# Mutations in a nanobody designed against a lipoprotein

The target was a lipoprotein, or possibly one domain of it: MKFNKLAVIFLTLSLCGCSKDYNIEPNKLPIAYIGKEYNQTLKITGGRVIPQSFEVKDNFPSDMNISIEPIDQNEADAYNNLKISGVPKHKGTFTINIYASFYAGGDDKLNKTYEFVVKE

The starting nanobody, numbered sequentially like the target, was: QVQLQESGGGLVQPGGSLRLSCAASGSISNGYLVGWYRQAPGKQREPVAISLSPVASLYAEPVKGRFTISRDNAQNKVYLQMNSLKPEDTAVYYCWLKRGVGPSESWGQGTQVTVSS

Co-folded model of the target and the binder:
Amino acid sequence: MKFNKLAVIFLTLSLCGCSKDYNIEPNKLPIAYIGKEYNQTLKITGGRVIPQSFEVKDNFPSDMNISIEPIDQNEADAYNNLKISGVPKHKGTFTINIYASFYAGGDDKLNKTYEFVVKE
Amino acid sequence: QVQLQESGGGLVQPGGSLRLSCAASGSISNGYLVGWYRQAPGKQREPVAISLSPVASLYAEPVKGRFTISRDNAQNKVYLQMNSLKPEDTAVYYCWLKRGVGPSESWGQGTQVTVSS
């Protein structure tokens, strides 16, 4: 005799992770070089970022000449498409921390730490 | 720090309109997020309308089609036009500003909006 418990099972499958698989690419940043133009696109996937929740923290010197910003701030998904750009003035290893919450994402958040390496 | 001061709140009947104004003490850059939050009695402060740029805005679902945010960067002002007001719109409304992608933000003192017959 077959018991059909599909009704119970499908209530739990809505959380299988497809809609909660937040990611940011690339996973690692390419190496930068002092005095050379750097331009790297970042893409956040899995949901639309809530703009007011978005935050970038870095440990750059104030004259580092690297900025992180939306590619097009006029878009509804502006904070899913970002760029890191500029001409770095200091060599070393730096950190860039990115935080974001998502529409319909509940308590799930993106919390990414990049290593940003600048060589001579 | 940017200081924010709201005005234009008051008592209005259901179906009425109000226009809130927010004066900023410094320049509002195109890249700043500016907007309005509200807090009803016993509730958490919630976003109402956020201007992403001079041409792009987001609205909370309960206010879509009724409220309009705008900014006047030349006068360092942000506005909220509220139409078709409902009793559930009763709250203290706060002007809010976030500079760029960093953690810095500013809040106004709030202005009371009361919608009742």

Every structure and outcome here was computed, and no binding was measured in an experiment.

## Design 1: p.Lys98Tyr/p.Pro103Lys

The CDR3 mutations p.Lys98Tyr/p.Pro103Lys were predicted to be very harmful. Lys98 had hydrogen-bonded to the backbone of target Phe54, and Pro103 had rested against target Glu55 and Lys57. The variant could not be placed reliably, leaving it unclear which mutation mattered. The starting design remained the parent sequence.

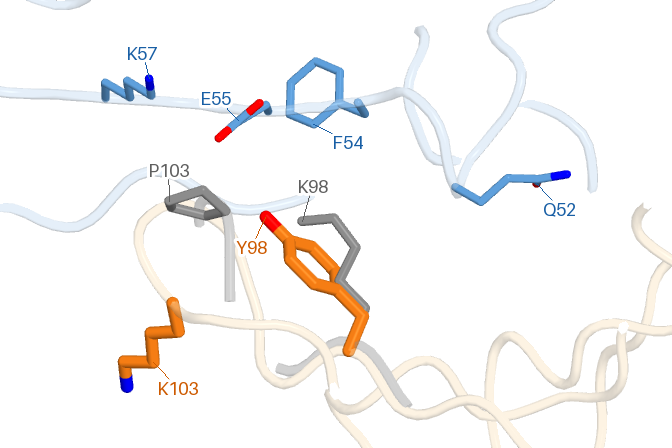
The p.Lys98Tyr/p.Pro103Lys variant is overlaid on the earlier pose, with old side chains gray, new ones orange and target Gln52, Phe54, Glu55 and Lys57 blue. Throughout, dashed lines are the polar contacts of just the one model drawn; the text goes by what most predictions agree on, which may be fewer bonds.

## Design 2: p.Ser53Lys

In CDR2, p.Ser53Lys was far inferior by the score and was dropped. Ser53 had formed a hydrogen bond with Asn74 in a target loop, whereas the lysine variant had no dependable binding mode. A long, charged side chain probably could not make the same close approach.

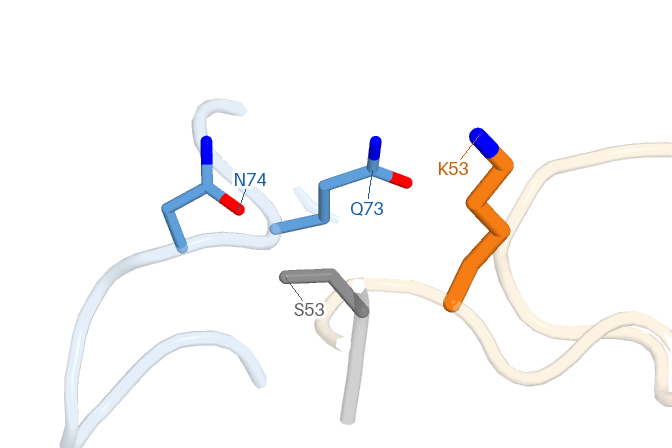
The mutation p.Ser53Lys is shown beside target Gln73 and Asn74.

## Design 3: p.Gly31Thr/p.Trp96Gln/p.Val101Met

Together, p.Gly31Thr/p.Trp96Gln/p.Val101Met were predicted to do great harm and were discarded. In CDR1, the Gly31 backbone had hydrogen-bonded to target Gln73. In CDR3, Trp96 had covered target Gln52, while Val101 had lain against target Phe54 and Val56, bonding to the latter backbone to backbone. The new complex was too uncertain to assign blame.

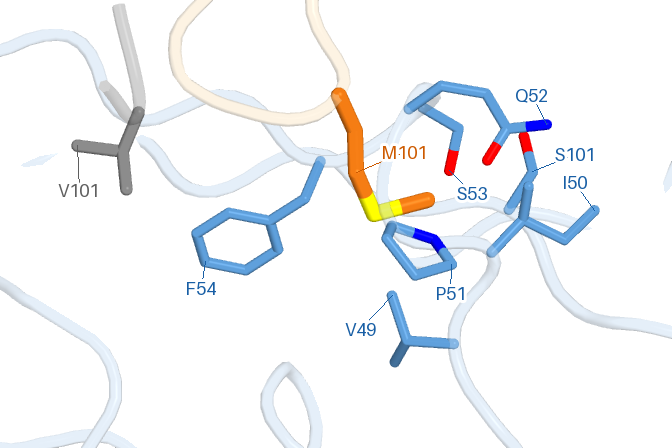
The mutation p.Val101Met is overlaid on the earlier pose near target Val49 through Phe54 and Ser101.

## Design 4: p.Gly102Lys

The CDR3 mutation p.Gly102Lys was superior by the score and entered the parent sequence. Gly102 had grazed target Glu55 and Val56, and the lysine only grazed Val56. A positive charge might suit this strand, which carries target Glu55 and Asp58, but the contacts did not explain the gain.

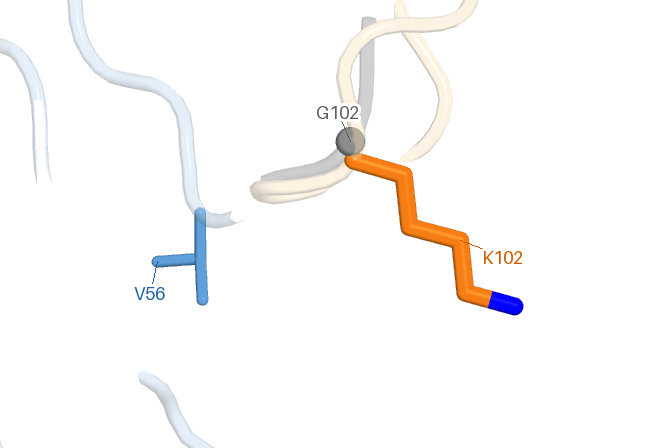
The mutation p.Gly102Lys is shown with target Val56.

## Design 5: p.Leu52Ala

Shortening a CDR2 side chain with p.Leu52Ala was predicted to be very harmful, so leucine stayed. Leu52 had leaned on target Pro51 and hydrogen-bonded through its backbone to target Gln73. The variant found no convincing placement. Since alanine has the same backbone groups, the likely cause was lost hydrophobic contact with the proline ring.

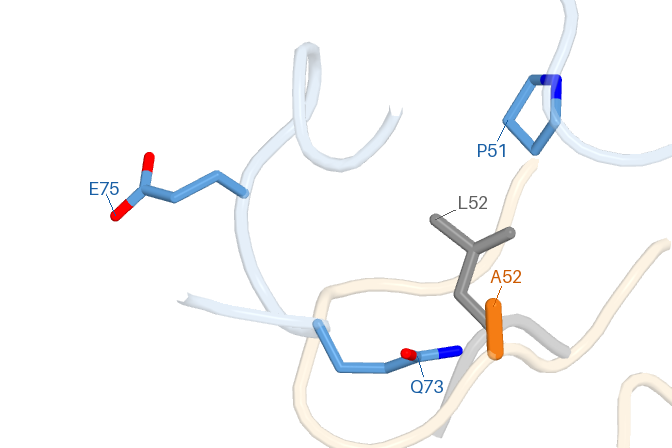
The mutation p.Leu52Ala is overlaid on the earlier pose near target Pro51, Gln73 and Glu75.

## Design 6: p.Ser53Glu/p.Leu58Ile

By the score, the CDR2 pair p.Ser53Glu/p.Leu58Ile was far inferior and was not kept. Ser53 had touched target Gln73 and bonded to Asn74, and Leu58 had met target Pro51. The nanobody now sat differently, with neither new residue in consistent contact. Glutamate may have been too long, or repelled by target Glu75, though isoleucine's branching could also have mattered.

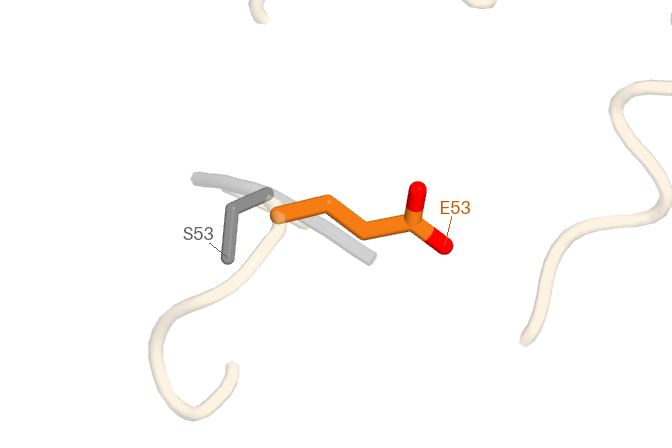
The mutation p.Ser53Glu is shown with the old binder overlaid on the new pose and no target residue close enough to draw.

## Design 7: p.Ser53Gln/p.Ala56His/p.Val101Trp

The combination p.Ser53Gln/p.Ala56His/p.Val101Trp was predicted to be severely harmful and was set aside. Binder Ser53 and Ala56 had both met target Asn74, and Val101 had sat against target Phe54 and Val56. All three replacements were larger, so crowding was plausible, but the modelled complex was too doubtful to locate a clash.

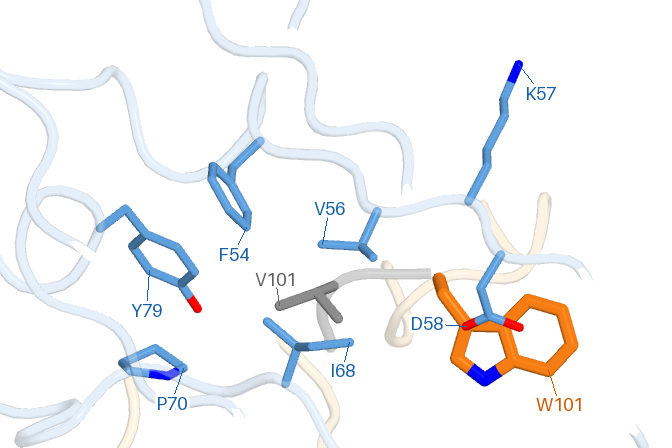
The mutation p.Val101Trp is overlaid on the earlier pose among target Phe54, Val56, Lys57, Asp58, Ile68, Pro70 and Tyr79.

## Design 8: p.Ser53Thr

The mutation p.Ser53Thr was far inferior by the score, and the parent sequence stood. Serine's contact with target Gln73 and hydrogen bond to Asn74 gave way to an unresolved binding mode. Threonine keeps the hydroxyl and adds a methyl group, suggesting that this background was sensitive to small changes in shape.

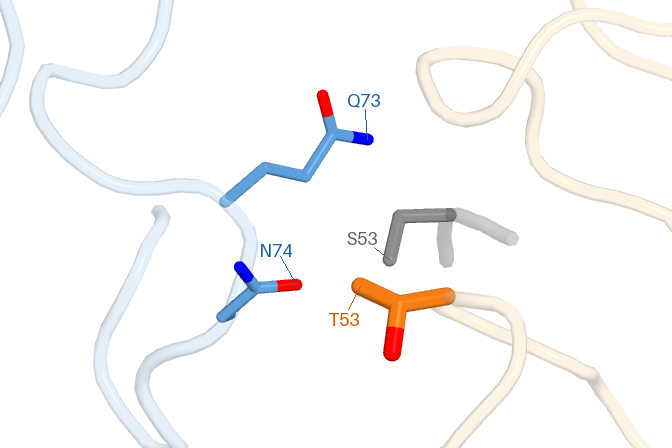
The mutation p.Ser53Thr is shown near target Gln73 and Asn74.

## Design 9: p.Ile50Pro/p.Ser53Thr/p.Val101Ser

Great harm was predicted for p.Ile50Pro/p.Ser53Thr/p.Val101Ser, which was rejected. Binder Ile50, in CDR2, had brushed target Gln52, Ser53 had bonded to target Asn74, and Val101 had covered target Phe54 and Val56. No trustworthy complex emerged. Proline can disrupt a strand and serine offers little hydrophobic surface, but p.Ser53Thr alone had already been damaging.

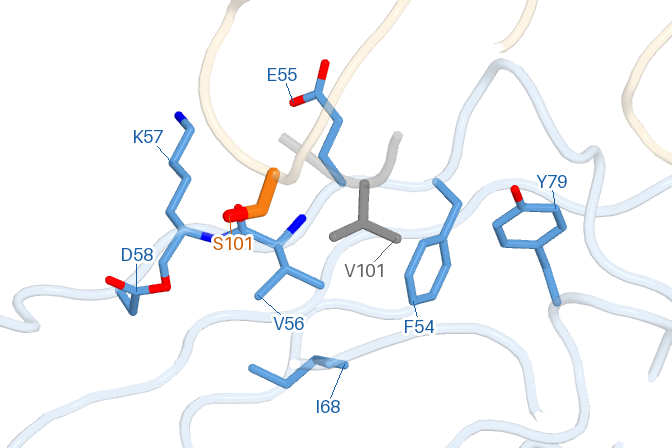
The mutation p.Val101Ser is overlaid on the earlier pose near target Phe54 through Asp58, Ile68 and Tyr79.

## Design 10: p.Leu52Gly/p.Leu58Pro/p.Pro103Arg

With p.Leu52Gly/p.Leu58Pro/p.Pro103Arg, the nanobody was far inferior by the score, and the parent sequence was retained. Both leucines had pressed against target Pro51, and Pro103 against target Glu55 and Lys57. The variant's position was uncertain. Removing the Leu52 side chain could have been enough, given the alanine result.

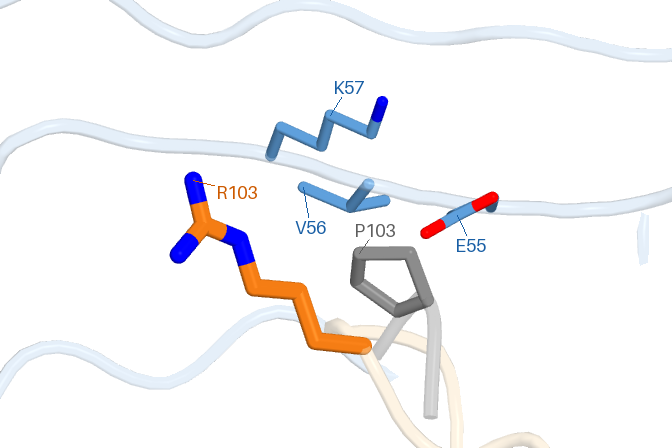
The mutation p.Pro103Arg is shown with target Glu55, Val56 and Lys57.

## Design 11: p.Val55Asp/p.Leu58Asp/p.Lys102Ser

The mutations p.Val55Asp/p.Leu58Asp/p.Lys102Ser were predicted to be very harmful and were not adopted. In CDR2, Asp55 only skimmed target Asn74, where valine had fitted closely. Binder Asp58 exchanged leucine's contact with target Pro51 for a salt bridge to Arg48 and a hydrogen bond to Tyr103. Ser102, like the lysine, grazed target Val56. The new polar bonds may not have repaid the lost nonpolar contact and the cost of stripping water from charges.

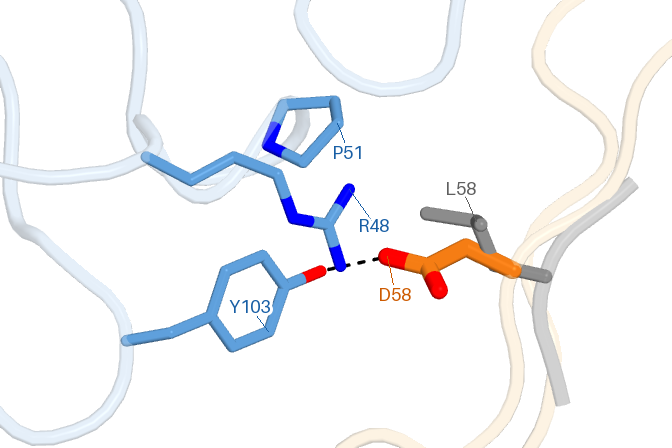
The mutation p.Leu58Asp is shown with target Arg48, Pro51 and Tyr103.

## Design 12: p.Val55Leu/p.Ala56Tyr

In CDR2, p.Val55Leu/p.Ala56Tyr was predicted to be helpful, and both mutations joined the parent sequence. Leu55 lay against target Asn74 as valine had. Ala56 had reached only that residue, but Tyr56 spread across target Asn74, Glu75 and Ala76 and hydrogen-bonded to the Ala76 backbone. A broad ring tipped with a hydroxyl seemed well suited to this loop.

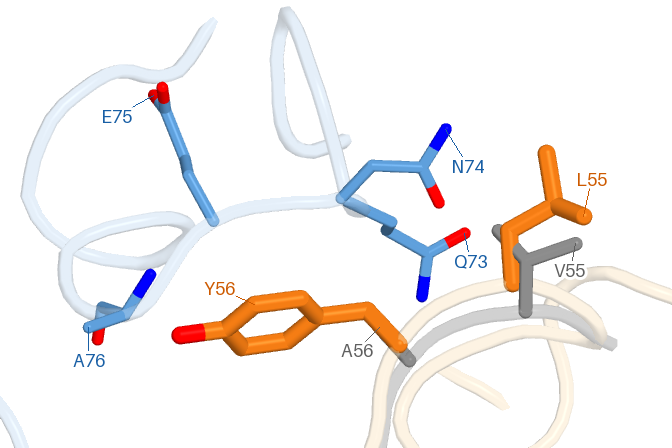
The mutations p.Val55Leu/p.Ala56Tyr are shown beside target Gln73, Asn74, Glu75 and Ala76.

## Design 13: p.Ser53Thr

On the new parent sequence, p.Ser53Thr was far inferior by the score and was dropped. Threonine preserved the hydrogen bond to target Asn74 and nestled against Gln73 and Asn74, but binder Leu55 lost its contact with Asn74. The methyl may have shifted CDR2, although these changes hardly explained so large a decline.

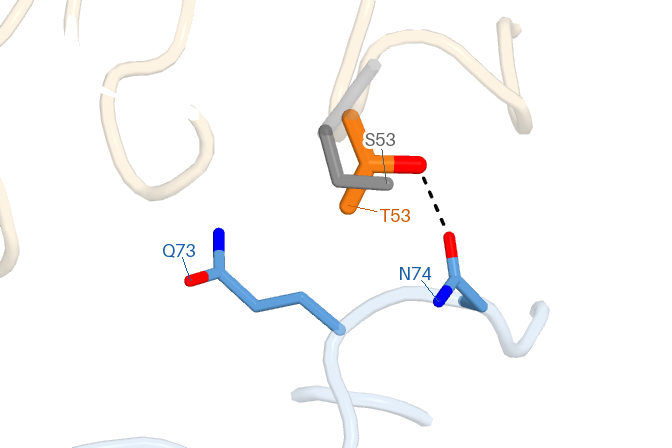
The mutation p.Ser53Thr is drawn with target Gln73 and Asn74.

## Design 14: p.Leu55Val

The reversion p.Leu55Val was predicted to be harmless, with about the same result, and the parent sequence kept leucine. Valine made only glancing contact with target Asn74, where leucine had fitted closely. Because Tyr56 remained, this comparison pointed to tyrosine as the main source of the gain in design 12.

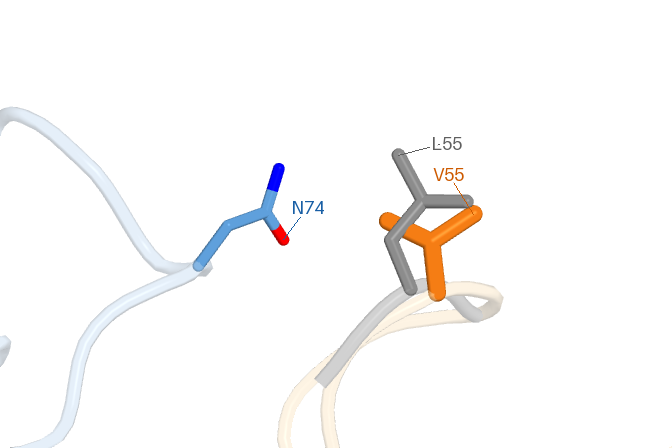
The mutation p.Leu55Val is shown with target Asn74.

## Design 15: p.Leu52Gly/p.Leu55Ile/p.Pro103Ser

The score placed p.Leu52Gly/p.Leu55Ile/p.Pro103Ser far below the parent sequence, which stayed unchanged. Leu52 had met target Pro51 and Gln73, Leu55 target Asn74, and Pro103 target Glu55 and Lys57. The variant could not be positioned with confidence. Losing Leu52 was again a sufficient explanation, so little could be inferred about the other mutations.

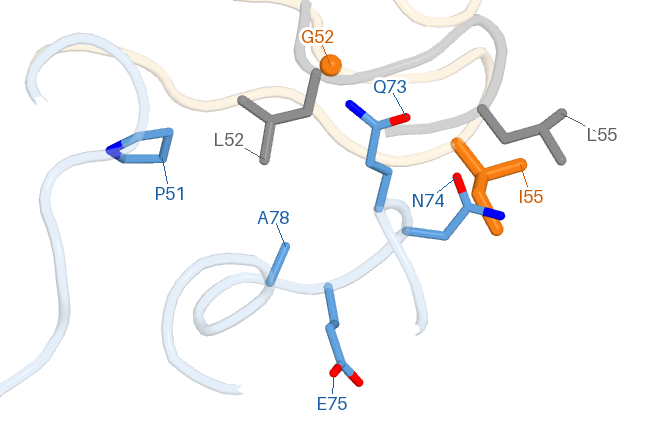
The mutations p.Leu52Gly/p.Leu55Ile are overlaid on the earlier pose near target Pro51, Gln73, Asn74, Glu75 and Ala78.

## Design 16: p.Ser53Thr/p.Glu105Leu

The pair p.Ser53Thr/p.Glu105Leu was predicted to be very harmful and was discarded. Thr53 kept the bond to target Asn74 and touched Gln73, while neither glutamate nor leucine at CDR3 position 105 held a lasting contact. Elsewhere, binder Leu33, Tyr37 and Ile50 gained contacts with target Tyr79, Gln52 and Pro51, respectively. However, binder Gly31 lost its bond to target Gln73, and Leu55 and Leu58 left target Asn74 and Pro51, apparently a poor exchange.

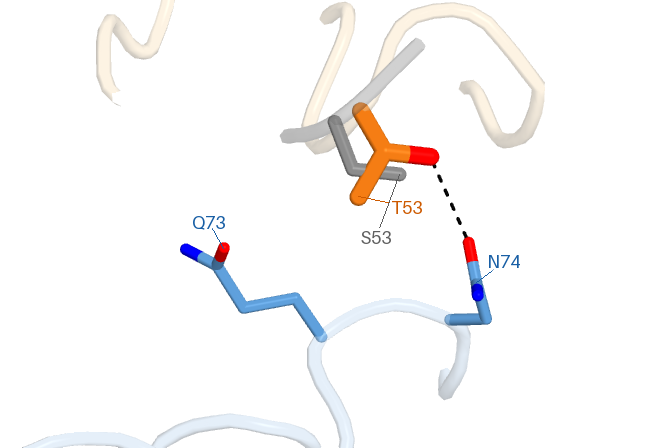
The p.Ser53Thr mutation of this pair is shown with target Gln73 and Asn74.

## Design 17: p.Ser53Thr/p.Pro103Ser/p.Glu105Leu

The combination p.Ser53Thr/p.Pro103Ser/p.Glu105Leu was superior by the score and became the parent sequence. Thr53 lay against target Gln73 and Asn74, keeping the hydrogen bond. Ser103 gave up proline's contacts with target Glu55 and Lys57, but Leu105 now reached target Gln52. Framework Tyr37 also met and hydrogen-bonded to Gln52, and binder Leu33 reached target Tyr79. Binder Leu55 and Leu58 left target Asn74 and Pro51, and Lys98 lost its bond to the target Phe54 backbone.

Only p.Pro103Ser separated this design from design 16, so it made the difference in this background. Removing the rigid proline may have let CDR3 settle around target Gln52. Whether it would have helped alone remained unknown.

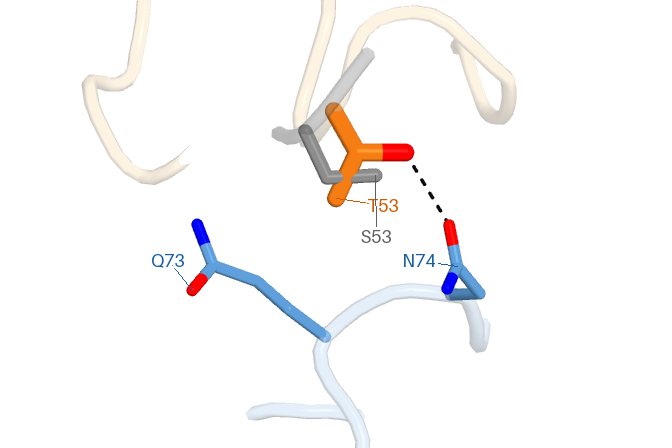
The p.Ser53Thr mutation of this combination is shown with target Gln73 and Asn74.

## Design 18: p.Gly31Pro/p.Leu33Val/p.Leu55His

For p.Gly31Pro/p.Leu33Val/p.Leu55His, the predicted harm was large, and none was kept. The Gly31 backbone had bonded to target Gln73, Leu33 had spanned target Pro51 and Tyr79, and Leu55 had only brushed target Asn74. No reliable complex was obtained. Proline may have distorted CDR1, or valine shortened its reach, but neither was tested alone.

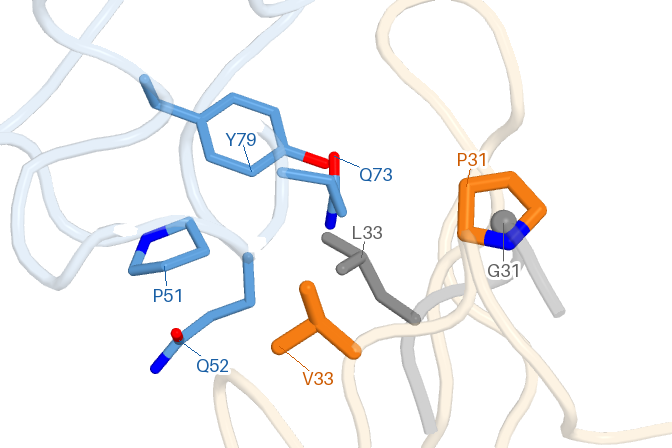
The mutations p.Gly31Pro/p.Leu33Val are shown near target Pro51, Gln52, Gln73 and Tyr79.

## The final design and what the predictions favored

Design 17 was the best overall, far superior to the start by the score and with a confidently predicted interface. It carried p.Ser53Thr/p.Val55Leu/p.Ala56Tyr/p.Gly102Lys/p.Pro103Ser/p.Glu105Leu.

Its sequence was: QVQLQESGGGLVQPGGSLRLSCAASGSISNGYLVGWYRQAPGKQREPVAISLTPLYSLYAEPVKGRFTISRDNAQNKVYLQMNSLKPEDTAVYYCWLKRGVKSSLSWGQGTQVTVSS

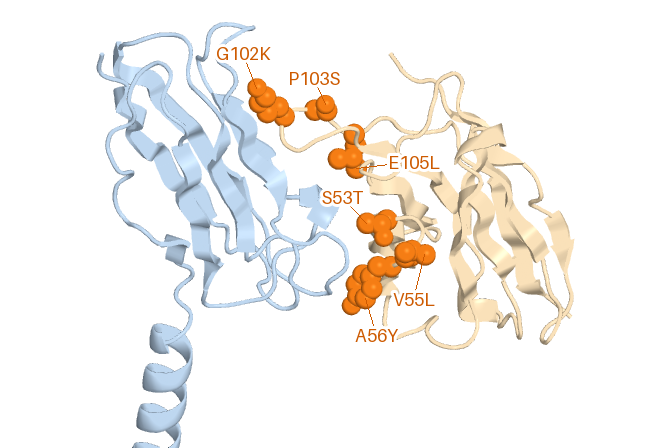
The whole final complex shows the target in pale blue, the binder in pale orange and side chains differing from the start as orange spheres.

Around the target's helical Pro51, the predictions favored hydrophobic side chains: binder Leu33, Ile50 and especially Leu52. Neighboring target Gln52 was surrounded by binder Tyr37, Trp96, Lys98 and Leu105, with the tyrosine supplying a hydrogen bond.

At the target loop from Gln73 to Ala76, they favored backbone hydrogen bonds from binder Gly31 and Leu52, a small hydroxyl side chain at 53 and tyrosine at 56. Binder Leu58 ended against target Ala76, and position 55 accepted valine or leucine.

Along the target strand, they favored binder Val101 against Phe54 and Val56, though it was never mutated alone, and Lys102, which in the final model formed a salt bridge with target Asp58.

The predictions argued against shrinking binder Leu52, placing long or charged residues at 53, or using Thr53 without the accompanying CDR3 mutations. Designs that replaced binder Gly31 or Val101, or put aspartates at 55 and 58, also fared poorly, although always alongside other mutations.